The binder covers a largely helical surface near the amino terminus of inositol-1-monophosphatase from Bacteroidota, where exposed hydrophobic side chains lie among lysines, with acidic residues to one side. No experimental measurements are involved: all structures and binding effects are computational predictions.

Target sequence: MAIHLCQKSYGTIKIYIKVIMHLESICMNALPVVKEAGMFVAENRRQIPWGEIEKKGDRDFVTSIDKKSERLLVKGLSAILPEAGFFTEEKTVEQGDSSLRWVVDPIDGTTNFIHRTPVTAVSVALMDGDDLLIGIVYEVTLDELFYSWKDAGTSFCNSEEIHVSDCSEFRKALVATGFPYQREGRLPAILETAGYFLEHCQDIRRFGSAATDLCYVACGRMDIYYESYLQLWDVAAGILIVRNAGGTVVDFSGSEHLTGQQVLATNGRFIEESLSGIRIPPITR

Starting binder, a 67-residue minibinder: SDEEIERAGRRFAKKEGLSDDEFDAIWRFLMMEDDDEDVDDEEVEEEFGPGFFDFLLDLLEKYRGRR

In silico complex, binder last:
Amino acid sequence: MAIHLCQKSYGTIKIYIKVIMHLESICMNALPVVKEAGMFVAENRRQIPWGEIEKKGDRDFVTSIDKKSERLLVKGLSAILPEAGFFTEEKTVEQGDSSLRWVVDPIDGTTNFIHRTPVTAVSVALMDGDDLLIGIVYEVTLDELFYSWKDAGTSFCNSEEIHVSDCSEFRKALVATGFPYQREGRLPAILETAGYFLEHCQDIRRFGSAATDLCYVACGRMDIYYESYLQLWDVAAGILIVRNAGGTVVDFSGSEHLTGQQVLATNGRFIEESLSGIRIPPITR
Amino acid sequence: SDEEIERAGRRFAKKEGLSDDEFDAIWRFLMMEDDDEDVDDEEVEEEFGPGFFDFLLDLLEKYRGRR
């Protein structure tokens, strides 16, 4: 349940009104912070020698880079908006009780990062309770900075407006997805779902970053994205970016009120067709 | 930059369907002194009346519920 506003003081309400009146400015000030963190990740990825990915120390190095990226984000975002709390993957900062909070994934696509394959992203959202106010995703490999804010009326990549695709035939839809690390008991539903989309759509792409997959729907490179077993920090930014680019985002029950664990994102079409083929059970609250 | 903030506020007010009088009240509230201390709730209610809190809550609930 979202935090009830009637328990706020005038001081708290004043802060929220100032924030929602200046979302564009806050977003623009946050862009270089997010890009700097992503470039830090990219620079340190180059320190992993070819052929050494499976060494014991690689996991400690990756964890160190995750935490350092998050600290850069926390420092920069705190300077922009001291009133906001944080909800972060690496927990380098206290996870406060404020309804106004930055939701941070300092490296989305960790397996890609470790193996030096394309697609690694930084994902940052500003939320008030369940309300998405700002979304920023920086994809490091292609140097693509995707962003929007609640009242933008559109979404952007590197200062250019982006829109979902015009695809109107399910058979021609290109579909993005990802798979969980923990697969025991889950594989039949995962494989049946993928089989449905392979049978009825153009093809599947598995890029390895949920935040990136959402941005690709937003910019029309992909027509459908579905995934389960997610965390809010993977998808919060991408949800806003898809919606403001003209897309539709629901969970596997068809609800627009997402917890972030299951996401179906499309160009505004194909919701019923997609849901009918998803065999992964809806996650209820 | 008060001019820039006010322009952004007027655009926001139009998007939210606020009257000029409603925005002017909000603008006066935003421009009240709030240096190093929290806003004094009694001072706000003396200036704007007891219904102002409910007005602001309704605005924020409406804004949060739109998307």

At the outset, the binder's second helix lies against target Lys14 and Met21, its third and fourth helices meet target Tyr10, and its first reaches target His22. Edits are always to the binder, and each variant is made from the best design so far and compared with it.

With proline in place of Phe53 and arginine in place of Glu61, the first variant ranks far lower and has no reliable binding pose. Phe53, in the fourth helix, packs against target Tyr10 and Ile13 and forms a backbone hydrogen bond with that tyrosine, whereas Glu61 only grazes target Leu5. Proline lacks an amide hydrogen and may distort the helix.

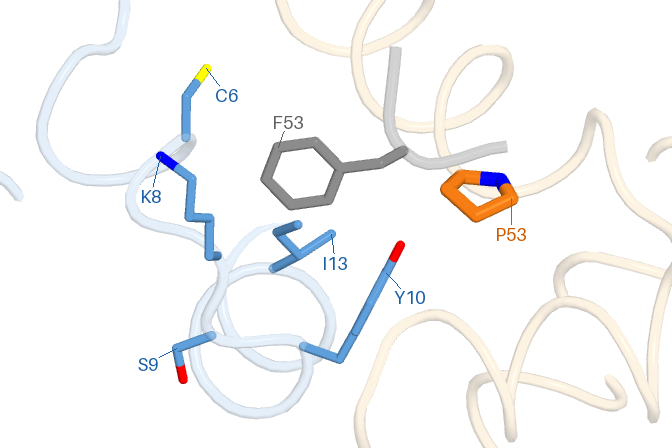
Proline in place of Phe53 near target Tyr10 and Ile13, with the old side chain gray, the new one orange and target residues blue. These views use one predicted model apiece and draw its polar contacts as dashes; the text follows the consensus of the predictions, so the two can differ.

Glutamate in place of Asp34, with threonine in place of Asp41, leaves the ranking about level, and neither is kept. The longer acid in the loop preserves the salt bridge to target Lys14, and threonine rests against target Tyr10 as aspartate does, which may explain the tolerance.

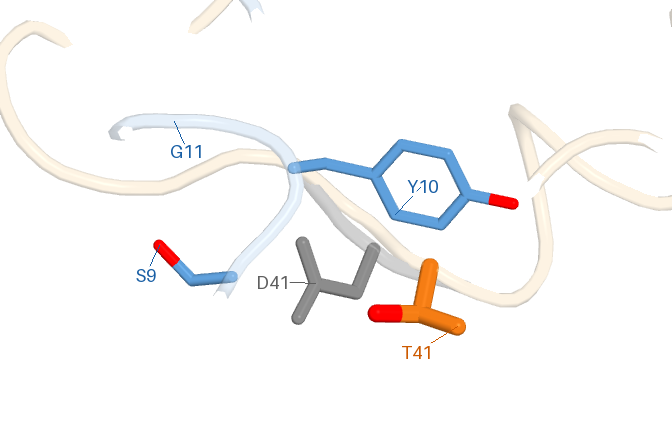
Threonine in place of Asp41, beside target Ser9, Tyr10 and Gly11.

A variant with leucine in place of Phe12 and isoleucine in place of Glu33 also comes out about even and is set aside. The smaller leucine gives up the first helix's packing at this position against target Ile20 and Met21. Ile33 newly contacts target Lys14 and takes over a backbone hydrogen bond from binder Met32, so gain and loss may cancel.

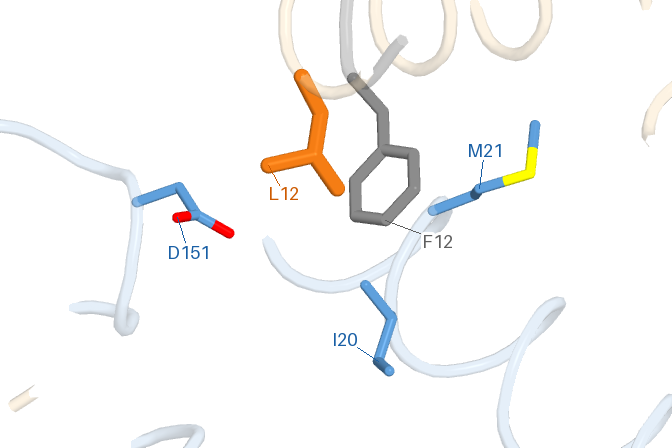
Leucine in place of Phe12, with target Ile20, Met21 and Asp151.

Aspartate in place of Phe29 and glutamine in place of Leu30 rank far worse, with no dependable pose. In the second helix, Phe29 covers target Tyr10 and Lys14, while Leu30 lies among target Lys14, Ile17, Lys18 and Met21. Polar groups probably suit this surface of rings and hydrocarbon chains poorly.

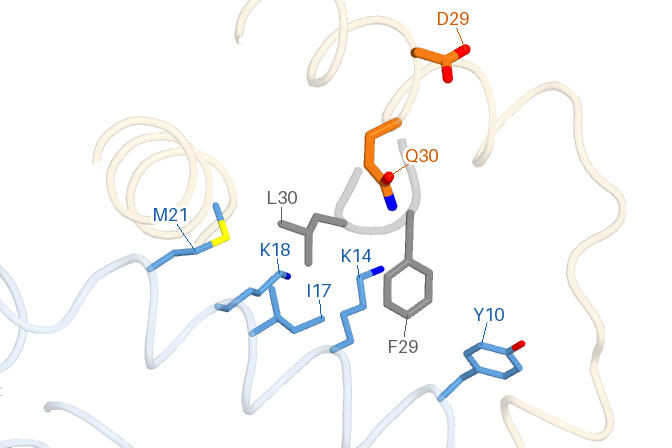
Aspartate in place of Phe29 and glutamine in place of Leu30, overlaid on the earlier pose near target Tyr10, Lys14 and Met21.

Tyrosine in place of Leu30, together with glycine in place of Leu57, scores below the best design so far. Of leucine's target partners, Tyr30 retains only Lys18. Gly57 loses the packing against target Leu5, Cys6 and Ile13 and may also loosen the fourth helix. Either edit could be responsible.

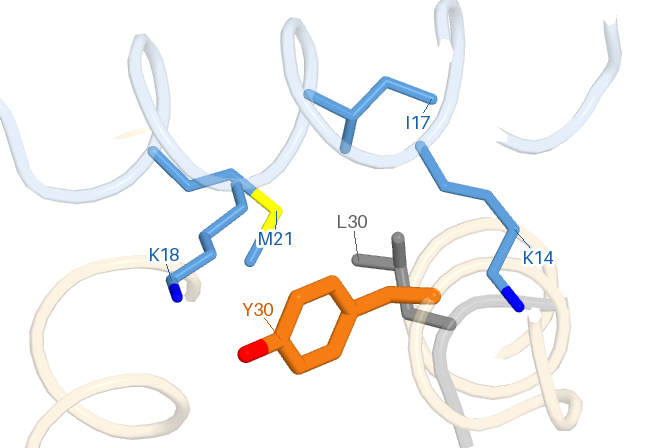
Tyrosine in place of Leu30, with target Lys14, Ile17, Lys18 and Met21.

With methionine in place of Phe29 and phenylalanine in place of Leu30, the design falls far behind in the prediction and finds no settled pose. Both replacements are hydrophobic, suggesting that the fit against target Tyr10, Lys14 and Ile17 also depends on shape.

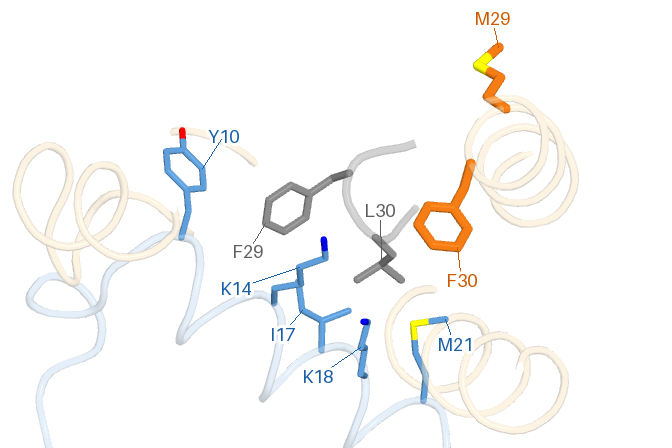
Methionine in place of Phe29 and phenylalanine in place of Leu30, overlaid on the earlier pose near target Tyr10, Lys14 and Ile17.

Leucine in place of Phe12, now with methionine in place of Leu56, ranks lower. Leu12 lies against target Asp151 instead of Ile20 and Met21, and Met56 keeps target Ile13 but trades Tyr10 for Ile17. The earlier Leu12 variant holds level, so the cost may come from Met56 or from the absence of Ile33.

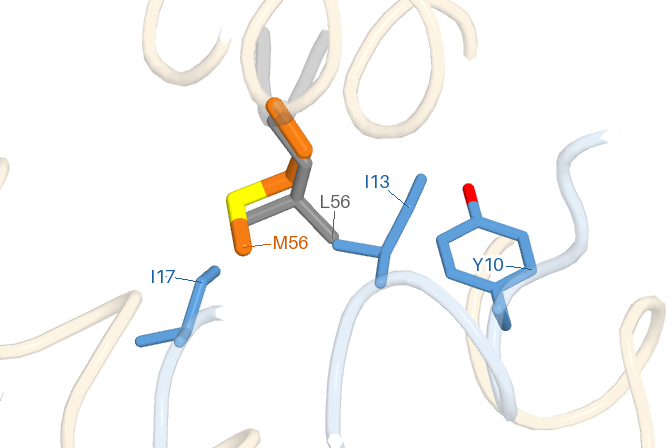
Methionine in place of Leu56, near target Tyr10, Ile13 and Ile17.

Methionine in place of Phe29 and isoleucine in place of Leu30 score far below the best design so far, and the pose is uncertain. Isoleucine matches leucine in size but branches nearer the backbone, which could spoil the fit at target Ile17 and Met21. The lost ring at position 29 could equally explain the result.

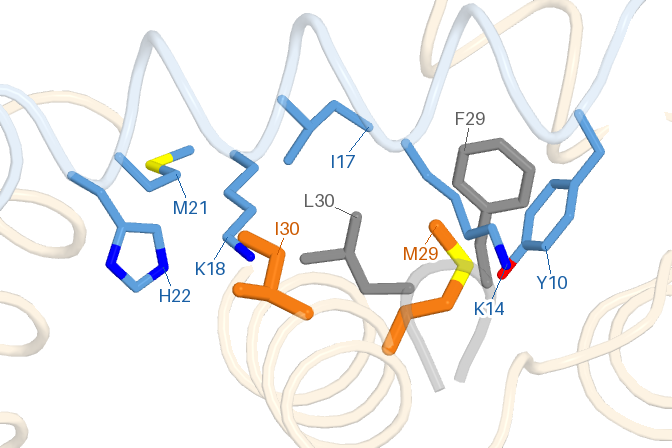
Methionine in place of Phe29 and isoleucine in place of Leu30, with target Tyr10, Lys14, Ile17 and Met21.

Tyrosine in place of Phe12 and tryptophan in place of Phe53 come out behind. Tyr12 keeps target Met21 but loses Ile20. Trp53 still packs against target Tyr10 and Ile13, without the backbone hydrogen bond, and binder Leu30 loses target Met21. The bulkier rings may shift the fit.

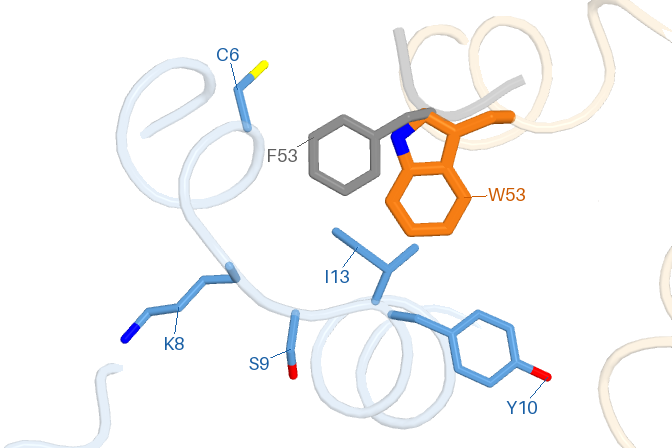
Tryptophan in place of Phe53, beside target Tyr10 and Ile13.

Isoleucine in place of Phe29, paired with aspartate in place of Glu45, ranks far lower and yields no trustworthy pose. Both original residues lie against target Tyr10, Glu45 from the third helix. Every variant lacking Phe29 fares this badly, which points to its flat ring, although it is never edited alone.

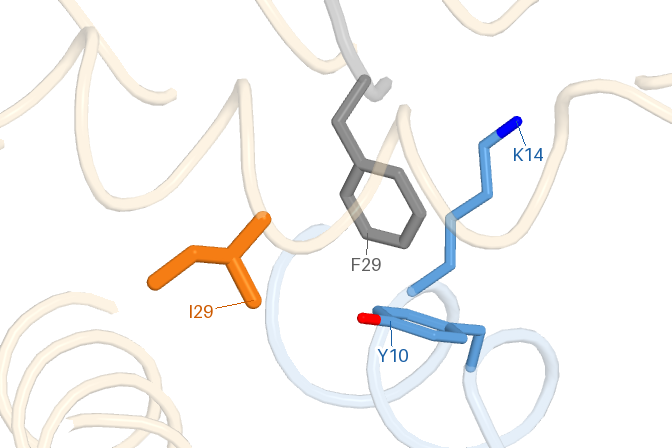
Isoleucine in place of Phe29, overlaid on the earlier pose beside target Tyr10 and Lys14.

Leucine in place of Gly9 and proline in place of Phe53 rank far worse, again without a reliable pose. Gly9, in the first helix, only brushes target Met21, and leucine might crowd it. Both Pro53 variants give this result, making backbone disruption beside target Tyr10 the likelier cause.

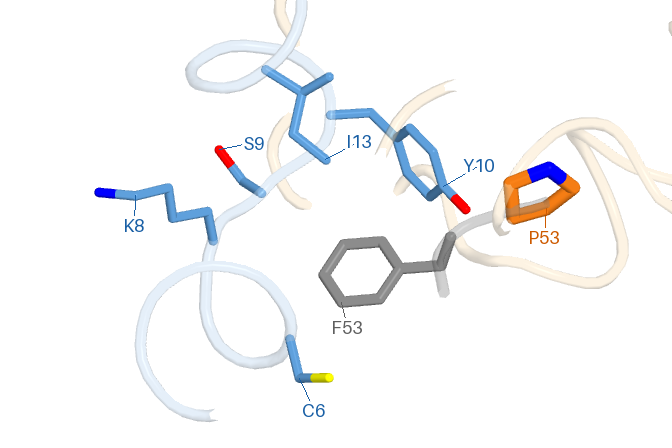
Proline in place of Phe53, near target Lys8, Tyr10 and Ile13.

With glutamine in place of Ile5 and glutamate in place of the binder's Lys14, the variant ranks higher and becomes the best design so far. Gln5 keeps the packing against target His22 and adds a backbone hydrogen bond to it, a reasonable match for a polar partner. Glu14, like the lysine, has no stable target contact, but could act through overall charge or helix stability. The two effects cannot be separated.

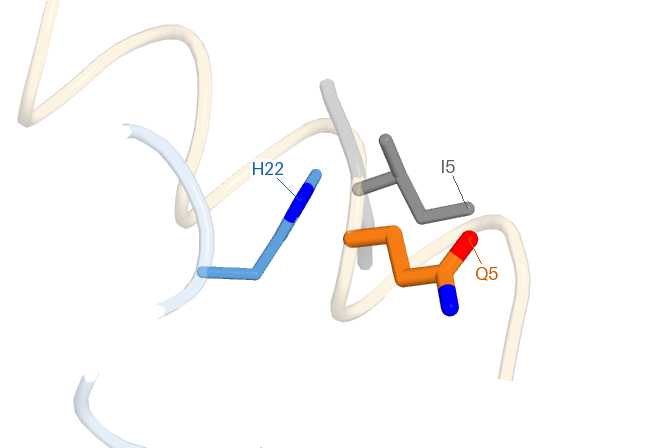
Glutamine in place of Ile5, beside target His22.

Phenylalanine in place of Met32 and glutamine in place of Tyr63 come out far behind. The loop's backbone hydrogen bond to target Lys14 survives at position 32. Gln63, in the fourth helix, keeps target Ile20 and the backbone bond to target Lys150, but loses the packing against target Lys150 and Asp151 and the hydrogen bond to the latter. Removing tyrosine's ring and hydroxyl is the more plausible cause.

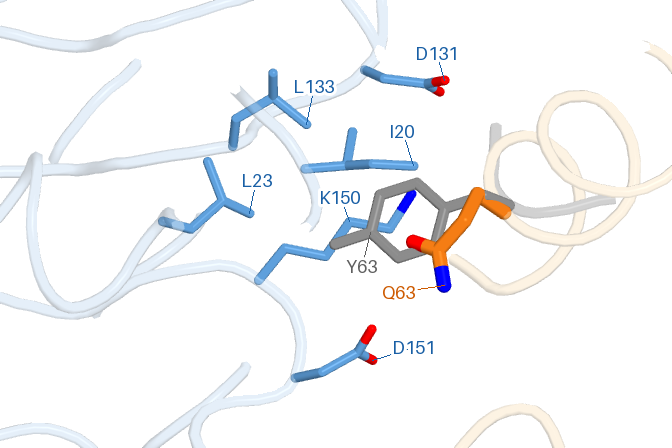
Glutamine in place of Tyr63, with target Ile20, Lys150 and Asp151.

Alanine in place of Phe53 and methionine in place of Leu60 score about the same and are not carried forward. Ala53 gives up nearly all of the ring's contacts, while Met60 keeps target Ile13 and Tyr16 but loses Ile17. Binder Phe29 now reaches target Ile13 and may compensate. The ring at position 53 appears dispensable, consistent with proline acting through the backbone.

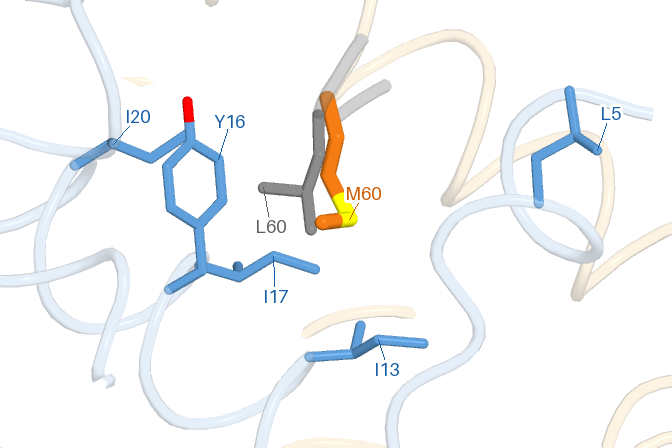
Methionine in place of Leu60, near target Ile13, Tyr16 and Ile17.

Methionine in place of Lys15, with aspartate in place of Glu45, comes out ahead in the prediction, and both edits join Gln5 and Glu14 in the best design so far. Met15 packs against target Asp151, whose backbone the lysine hydrogen-bonds. The shorter acid at position 45 exchanges packing against target Tyr10 for a hydrogen bond to it and a salt bridge to target Lys8. These polar contacts may help, though Met15 could contribute too. Asp45 is thus tolerated, further implicating Ile29 in their earlier pairing.

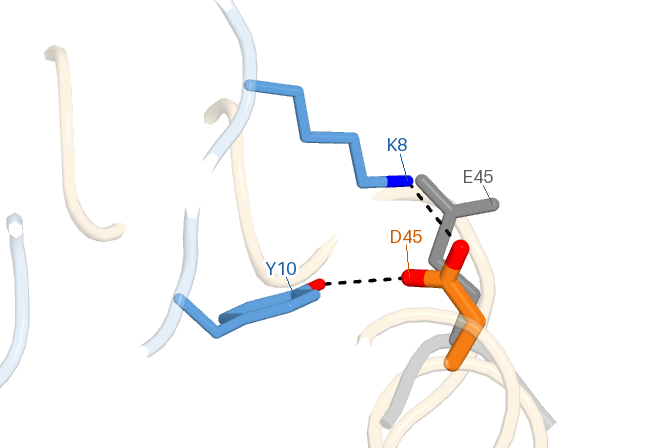
Aspartate in place of Glu45, with target Lys8 and Tyr10.

Arginine in place of Glu6 and lysine in place of Phe53 leave the ranking essentially unchanged and are not retained. Position 6 makes no lasting target contact with either residue. Lys53 preserves the packing against target Tyr10 and Ile13 and the backbone hydrogen bond, and also bonds to the backbone of target Lys8, though binder Asp45 loses its salt bridge. Lysine's hydrocarbon stem seems an adequate substitute for the ring.

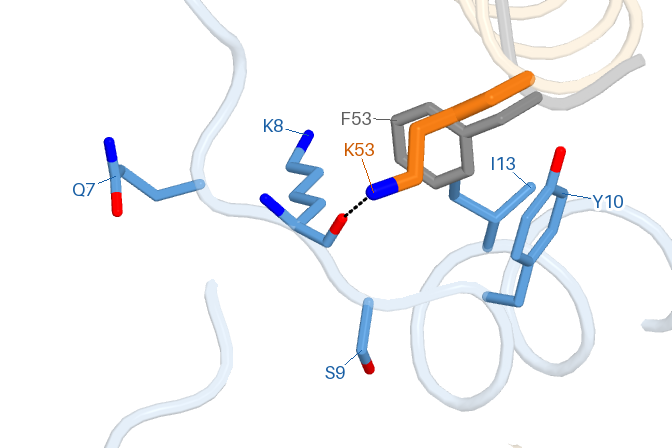
Lysine in place of Phe53, beside target Lys8, Tyr10 and Ile13.

Aspartate in place of Gln5 and leucine in place of Ala8 rank far lower. Asp5 retains glutamine's contacts with target His22, and Leu8 packs against that histidine where alanine only grazes it, so the local contacts do not explain the drop. Farther away, binder Asp41, Asp45 and Phe52 lose contacts with target Tyr10 or Lys8, perhaps because the binder shifts.

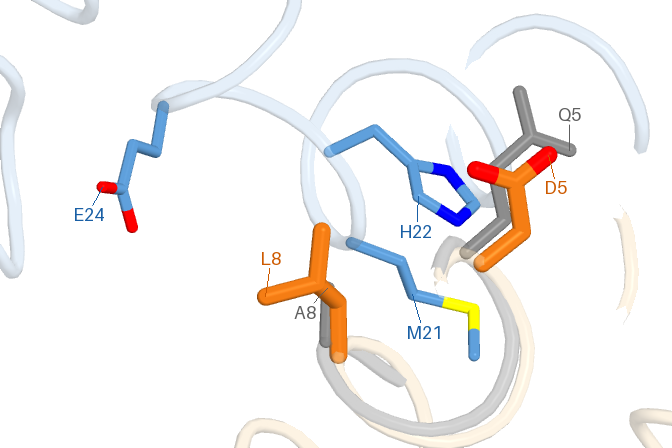
Aspartate in place of Gln5 and leucine in place of Ala8, near target Met21, His22 and Glu24.

The best design overall carries Gln5, Glu14, Met15 and Asp45. It ranks far above the starting binder, and its interface is predicted with confidence.

Final binder: SDEEQERAGRRFAEMEGLSDDEFDAIWRFLMMEDDDEDVDDEEVDEEFGPGFFDFLLDLLEKYRGRR

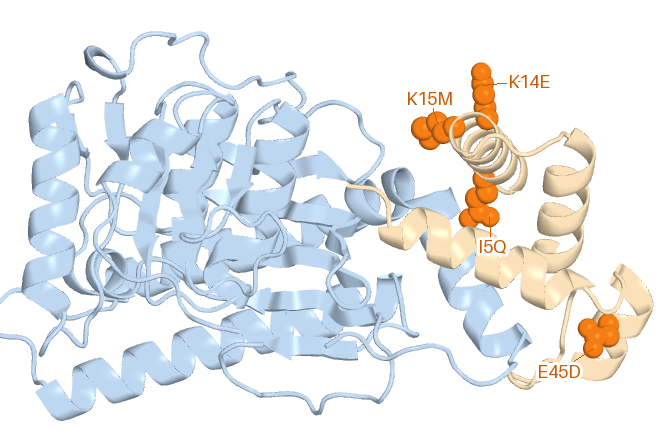
The final complex, with the target pale blue, the binder pale orange and side chains that differ from the start as orange spheres.

The predictions favor a binder that covers the target's hydrophobic stretch from Tyr10 to Met21 with closely fitted side chains: phenylalanine at binder positions 12 and 29, and leucine at 30, 56 and 57. Tyrosine at 63 appears to suit target Lys150 and Asp151 by combining packing with a hydrogen bond. At the edges, the favored design places glutamine at 5 against target His22, methionine at 15 against target Asp151, and a short acid at 45 between target Lys8 and Tyr10, with glutamate at 14 making no steady contact. Position 53 accepts alanine or lysine as well as phenylalanine. The predictions disfavor proline at 53, replacement of Phe29, Leu30 or Tyr63, and aspartate at 5 combined with leucine at 8. Because all edits come in pairs, each single-residue preference remains an inference.